# Substitutions in a minibinder against proteasome assembly chaperone 1

The target is proteasome assembly chaperone 1 from Anopheles.

Target sequence: MSLNFGEIVEPSTRAFWDEYDEEAAEEESTFGTLEWIWYHNQEESTDEQEMQKTLQHPFDFVLIEGQKVGGFVGKVLQNGQCKPVCQLSCGTVSVFHLPAEKLLLCVSEELEPNLFGPITQKLSRWLEAAETVSTVSLQPAVLYKGLAEHEQEKVCFIKVLGGAGAESSLADVGPLEAPNVITGVAAGAASYRKFSGKPAAIYGCYLDSVILDSVSSAPILRLLKALRVPCADRYELKFKASSNLYM

Starting binder: SEVHKVEVTPEYDKDDDGNDIVVLTIKLYDKDGNLLDTYVHIFPIGSTVALLKLDDDGNADAVYFLFLKN

Predicted starting complex, target first:
Amino acid sequence: MSLNFGEIVEPSTRAFWDEYDEEAAEEESTFGTLEWIWYHNQEESTDEQEMQKTLQHPFDFVLIEGQKVGGFVGKVLQNGQCKPVCQLSCGTVSVFHLPAEKLLLCVSEELEPNLFGPITQKLSRWLEAAETVSTVSLQPAVLYKGLAEHEQEKVCFIKVLGGAGAESSLADVGPLEAPNVITGVAAGAASYRKFSGKPAAIYGCYLDSVILDSVSSAPILRLLKALRVPCADRYELKFKASSNLYM
Amino acid sequence: SEVHKVEVTPEYDKDDDGNDIVVLTIKLYDKDGNLLDTYVHIFPIGSTVALLKLDDDGNADAVYFLFLKN
Repeated sequence: MSLNFGEIVEPSTRAFWDEYDEEAAEEESTFGTLEWIWYHNQEESTDEQEMQKTLQHPFDFVLIEGQKVGGFVGKVLQNGQCKPVCQLSCGTVSVFHLPAEKLLLCVSEELEPNLFGPITQKLSRWLEAAETVSTVSLQPAVLYKGLAEHEQEKVCFIKVLGGAGAESSLADVGPLEAPNVITGVAAGAASYRKFSGKPAAIYGCYLDSVILDSVSSAPILRLLKALRVPCADRYELKFKASSNLYM
Repeated sequence: SEVHKVEVTPEYDKDDDGNDIVVLTIKLYDKDGNLLDTYVHIFPIGSTVALLKLDDDGNADAVYFLFLKN
């Protein structure tokens, strides 16, 4: 049994649909066990009551996705003072509610492609309700095809697919050109919005190293500020001296 | 050479170990219809993919694929 994510835009003439053999590798934890774990502010609130608080007023939805991006967000979001309101049971997805900013921020470190669709489905209530949806995907720069000469020297450069608003405030953000692709929960979220007749923007942030530092994070922080995320002006990577010196 | 048309073709397949995959072929054409280049991406089932497509008239649209497991 596969999870359905609603309709997608694709060339209809080339899709192959095989009937799935049910005795094949059935992974119970992969397809039917994702649940939100809510951090209740009040001891007697229900999970649905916590969800309804996030939906009570209009909001923008921002997703940031990448390997080890959780540490970055944890340090820069409201100067490290913000706690998530929920986390998915897979352990790789967290959601922050910032009501003063009219913002929901989702952070995904998930790398398993078979979870991208299920995760997107678990976001569906927010994706449906949000005024805007923007996604920020951190990618290795080596994967980008067709770099312009001036971009080859950058530690981090940003490309956009869909959406119009944010690129007008960011002079250096060009279109994501074919044959480049974006995958992950970002692509799933934007797909969900498109099938609902609503816009979304995907920002691909291309990095020399997936480990962020003060130089590579600067364009990403500018993007997040343009998306009205209350983040720090700078990010500095600091080593934990005792844990790294003996490896 | 300038890219005028982008053609995107998904096809279901299996890898050497028998896992379900999708082979996504992207062909780039100039304004005269000459093939400039071909790119092949391989994705496991469950993948979501977004990219820019250009039609015969050069109109751009973001297209999305959700490769479902049956």

All structures and binding outcomes here are computed predictions, not experimental measurements.

## 1. Serine 47 to tryptophan

True or false: changing binder serine 47 to tryptophan is predicted to improve on the starting design, the first parent.

Result: False, it underperforms. Ser47, in strand 4, only grazes target Pro113, and with tryptophan the binder cannot be placed reliably. The large ring may lack room, but no contacts confirm this.

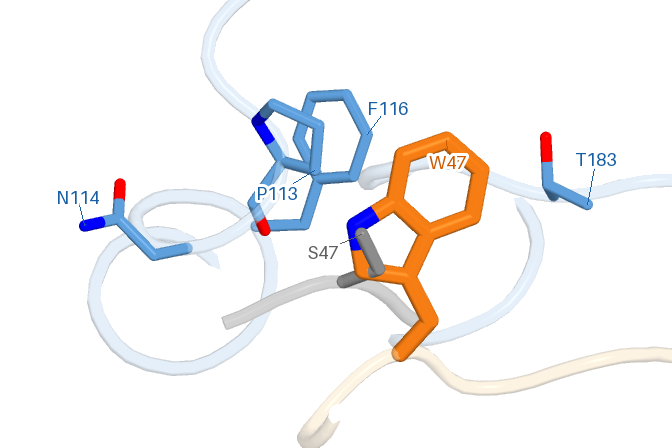
Serine 47 to tryptophan, with the old side chain gray, the new one orange and target residues, including Pro113 and Phe116, blue. Here and below, any dashes link polar atoms that lie close in one sampled model; some don't hold up in repeat predictions, and the text doesn't count them.

## 2. Leucine 51 to arginine

Does leucine 51 to arginine favour predicted binding or disfavour it?

Result: It strongly disfavours it. Leu51, in strand 4, rests against target Val181, whereas the variant has no dependable bound arrangement. A charge is probably unwelcome beside this hydrophobic residue.

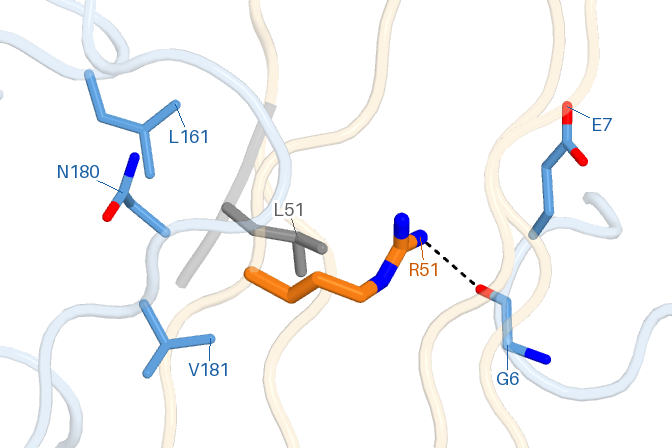
Leucine 51 to arginine, with target Asn180 and Val181.

## 3. Threonine 48 to isoleucine

How does threonine 48 to isoleucine affect modelled binding?

Result: It favours binding, and this variant becomes the parent. Thr48, in strand 4, touches target Ala187 and Gly188 and hydrogen-bonds to the Gly184 backbone. Ile48 keeps these partners, bonding backbone to backbone, and also reaches target Phe116. The added hydrophobic contact seems to outweigh packing lost at binder Ala50 and Leu51 as the binder shifts.

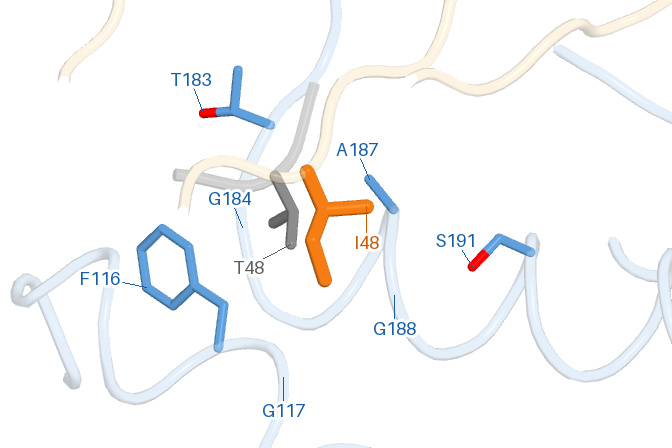
Threonine 48 to isoleucine, with target Phe116, Gly184 and Ala187.

## 4. Leucine 52 to tyrosine

Good or bad for predicted binding: leucine 52 to tyrosine?

Result: Bad. Leu52, in strand 4, lies against target Leu161 and Leu176. Tyrosine keeps the first but trades the second for Pro175, and the binder moves. A rigid ring may fit this patch less well than an aliphatic chain.

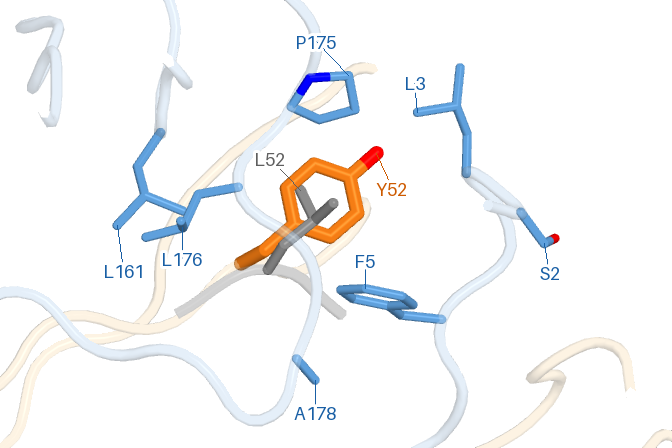
Leucine 52 to tyrosine, with target Leu161, Pro175 and Leu176.

## 5. Valine 49 to glycine

Does valine 49 to glycine raise, lower or preserve computed binding?

Result: It lowers it. Val49 sits against target Val181, which glycine only brushes, and new contacts elsewhere do not compensate. Glycine probably also loosens strand 4, whose backbone pairs with the target.

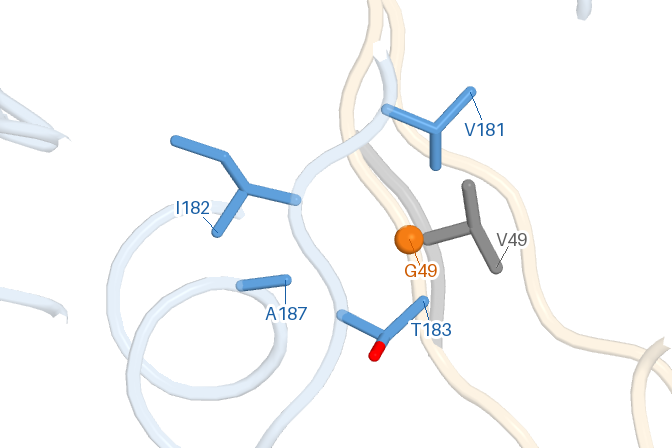
Valine 49 to glycine, with target Val181 and Thr183.

## 6. Tyrosine 12 to tryptophan

Is the tyrosine 12 to tryptophan variant expected to bind worse than the parent?

Result: No, it is expected to bind better and becomes the parent. Tyr12, in strand 1, touches target Pro11, while Trp12 has no consistent partner, so local contacts do not explain the gain. The binder does shift, bringing its Lys5 and Val8 against target Phe5 and Ile8 respectively, which may help.

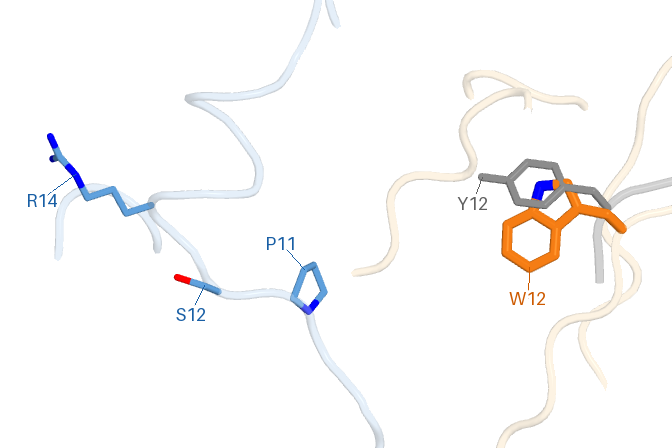
Tyrosine 12 to tryptophan, with target Pro11 and Arg14.

## 7. Histidine 41 to arginine and leucine 52 to alanine

True or false: combining histidine 41 to arginine with leucine 52 to alanine is predicted to outperform the parent.

Result: False, it underperforms. His41, in strand 3, contacts target Lys145 and Val181 and hydrogen-bonds to the Pro179 backbone; arginine merely skims Val181. Ala52 keeps leucine's partners and adds a backbone bond to target Asn180, but binder Ile48 loses its bond to Gly184. The lost bonds may matter, though neither substitution can be blamed alone.

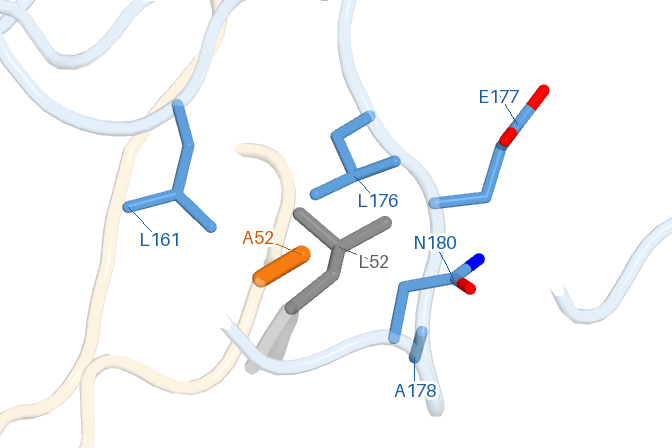
Leucine 52 to alanine, with target Leu161 and Asn180.

## 8. Leucine 52 to phenylalanine

Does leucine 52 to phenylalanine favour modelled binding or disfavour it?

Result: It strongly disfavours it. Both side chains meet target Leu161, Leu176 and Glu177, although the binder moves and its Lys5 leaves target Phe5. The contacts hardly explain so large a drop; as with tyrosine, ring shape may be responsible.

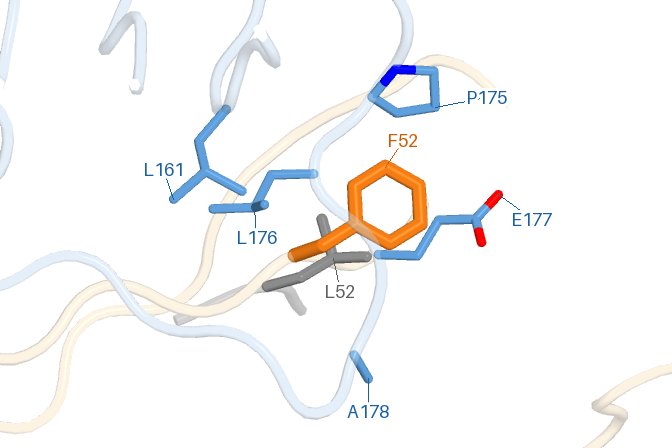
Leucine 52 to phenylalanine, with target Leu161, Leu176 and Glu177.

## 9. Tyrosine 64 to phenylalanine

How does tyrosine 64 to phenylalanine affect predicted binding?

Result: It disfavours binding. In strand 5, either ring lies against target Ala190, Ser191 and Lys194. Phenylalanine adds target Ile202, while binder Val8 loses target Ile8. The hydroxyl may suit these partly polar surroundings, though no hydrogen bond from it is evident.

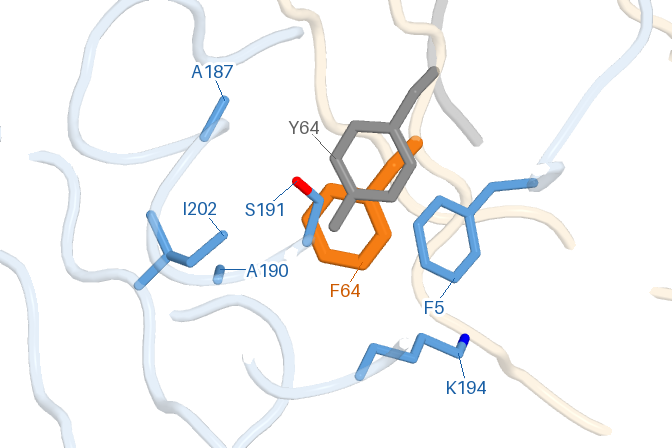
Tyrosine 64 to phenylalanine, with target Ser191, Lys194 and Ile202.

## 10. Histidine 41 to tyrosine and alanine 62 to proline

Good or bad for computed binding: histidine 41 to tyrosine together with alanine 62 to proline?

Result: Good, and both pass into the parent. Tyr41 keeps the hydrogen bond to target Pro179 and the contact with Val181, and now leans on Pro179 instead of Lys145. Pro62, in strand 5, retains alanine's contact with target Leu161 and its backbone bond to Lys194. Ring packing or a stiffer backbone could help, but their contributions cannot be separated.

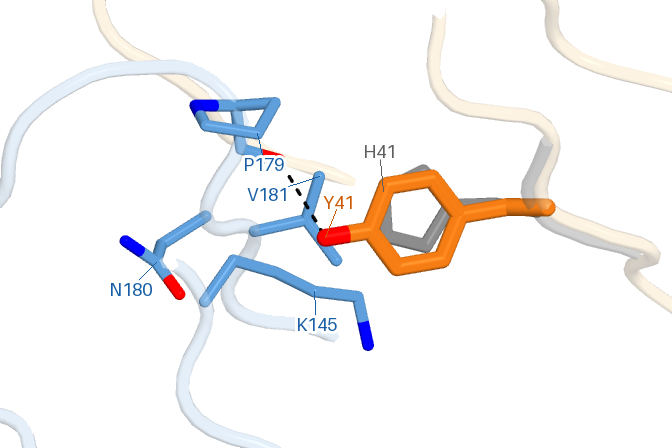
Histidine 41 to tyrosine, with target Lys145, Pro179 and Val181.

## 11. Leucine 68 to asparagine

Does leucine 68 to asparagine raise, lower or preserve predicted binding?

Result: It roughly preserves it, and the parent stays. Leu68, in strand 5, rests on target Tyr20, which asparagine scarcely reaches. That contact apparently contributes little.

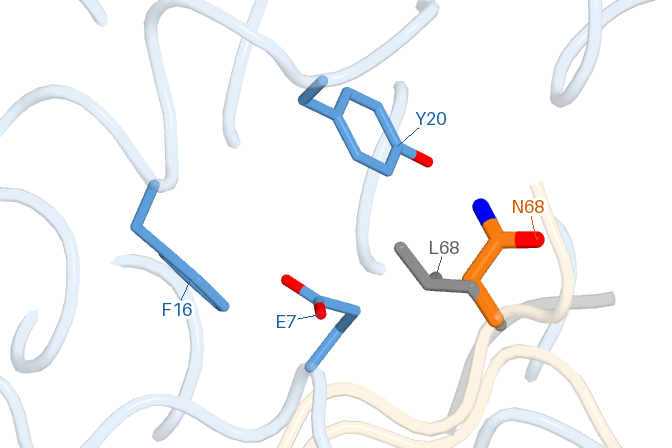
Leucine 68 to asparagine, with target Phe16 and Tyr20.

## 12. Leucine 68 to serine

Is the leucine 68 to serine variant expected to bind worse than the parent?

Result: No, about the same, so leucine remains. Serine gives up target Tyr20 and only brushes Glu7. A second tolerated polar residue suggests that this position need not be hydrophobic.

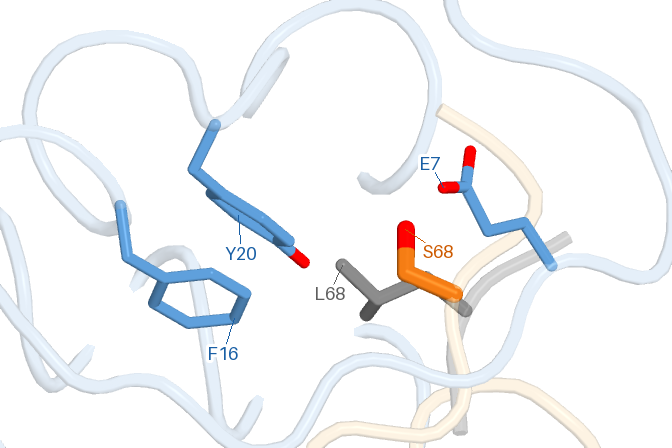
Leucine 68 to serine, with target Glu7 and Tyr20.

## 13. Alanine 50 to aspartate

True or false: the alanine 50 to aspartate variant is predicted to outperform the parent.

Result: False, it falls far behind. Position 50, in strand 4, keeps its backbone bond to target Ile182, but aspartate presses against Ala187 and Ile202, and binder Ile48 loses its bond to target Gly184. Burying a charge among nonpolar residues probably costs more than the added contacts repay.

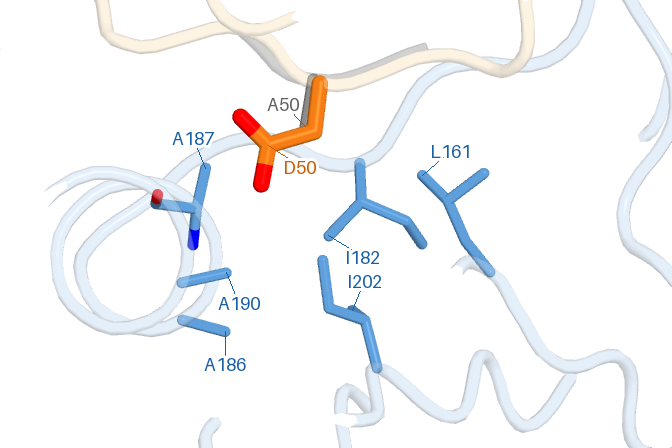
Alanine 50 to aspartate, with target Ile182, Ala187 and Ile202.

## 14. Leucine 52 to methionine

Does leucine 52 to methionine favour computed binding or disfavour it?

Result: Neither, it seems, and the parent stays. Methionine meets target Leu161 just as leucine does. A flexible hydrophobic chain of similar size appears to fit where aromatic rings fare poorly.

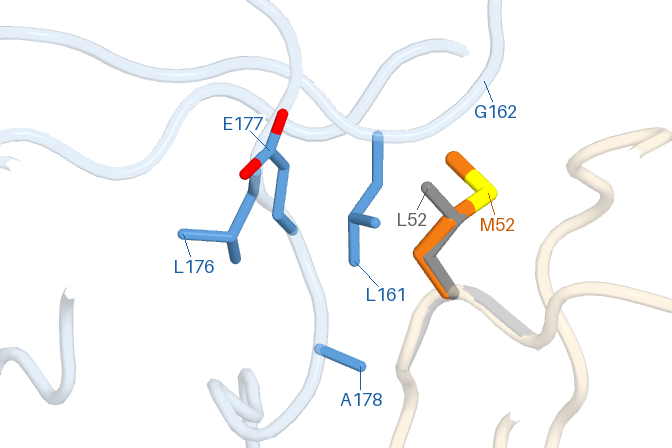
Leucine 52 to methionine, with target Leu161 and Leu176.

## 15. Valine 22 to leucine and leucine 52 to lysine

How does valine 22 to leucine, combined with leucine 52 to lysine, affect modelled binding?

Result: The pair disfavours binding. Position 22, in strand 2, has no lasting target contact with either side chain. Lys52 exchanges packing against target Leu161 for a salt bridge with Glu177. That may be a poor trade, although an effect of Leu22 on the binder's fold cannot be excluded.

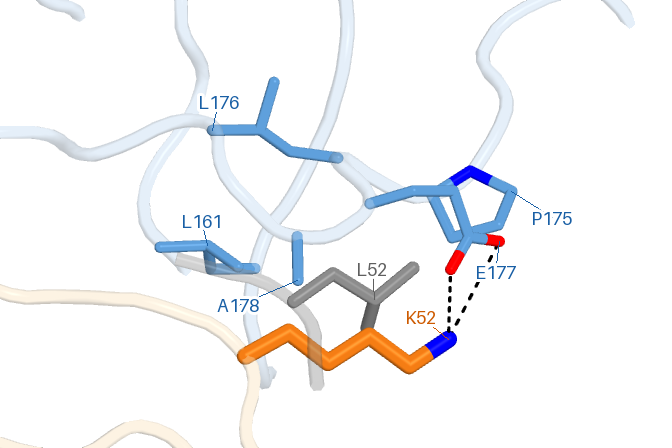
Leucine 52 to lysine, with target Leu161 and Glu177.

## 16. Phenylalanine 65 to arginine

Good or bad for predicted binding: phenylalanine 65 to arginine?

Result: Bad. Phe65, in strand 5, lies against target Glu10. Arginine adds a salt bridge to it and reaches target Phe16, but the binder shifts and its Leu51 leaves target Val181. The charge pair may not repay the disturbed packing.

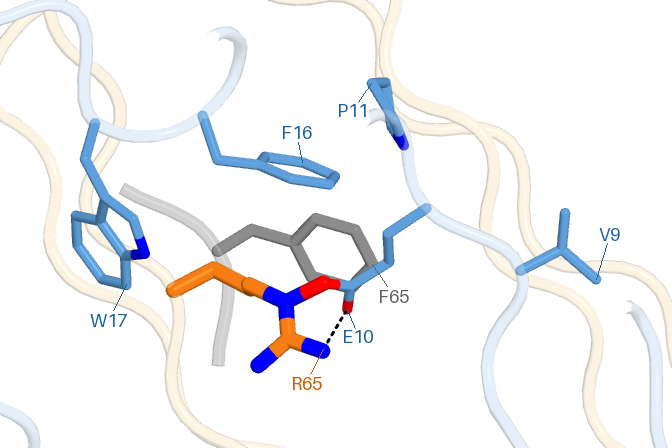
Phenylalanine 65 to arginine, with target Glu10 and Phe16.

## What the target wants

The best design is variant 10, predicted to bind far better than the start. It carries threonine 48 to isoleucine, tyrosine 12 to tryptophan, histidine 41 to tyrosine and alanine 62 to proline.

Final binder: SEVHKVEVTPEWDKDDDGNDIVVLTIKLYDKDGNLLDTYVYIFPIGSIVALLKLDDDGNADPVYFLFLKN

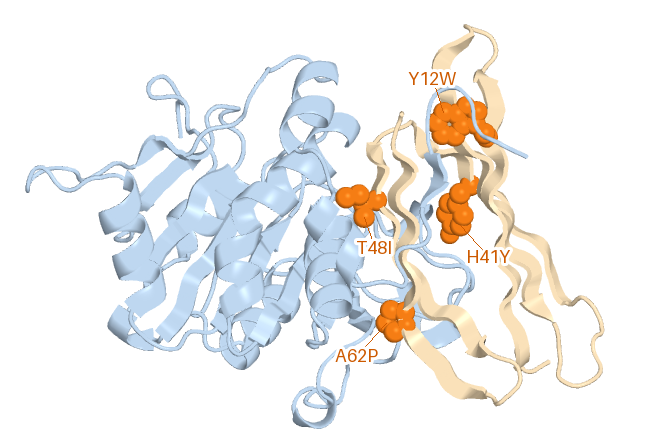
The final complex, with the target pale blue, the binder pale orange and side chains that differ from the start as orange spheres.

The predictions favour a hydrophobic strand 4 whose backbone bonds to target Ile182 and Gly184. Along it, binder Ile48 reaches target Phe116, binder Val49 and Leu51 cover target Val181, alanine suits position 50, and leucine or methionine at 52 meets target Leu161.

Around this core, they favour binder Tyr64 beside target Ser191 and Lys194, and binder Tyr41 and Pro62, tested only together, against target Pro179 and Leu161. Tryptophan is preferred at binder position 12 and touches target Gly6 and Ile8 in the final model. Binder position 68 tolerates small polar residues.

In the binder, the predictions argue against tryptophan at 47, glycine at 49, aspartate at 50, arginine at 51 or 65, and aromatic rings at 52. Neither variant that gains a salt bridge while losing hydrophobic packing improves predicted binding.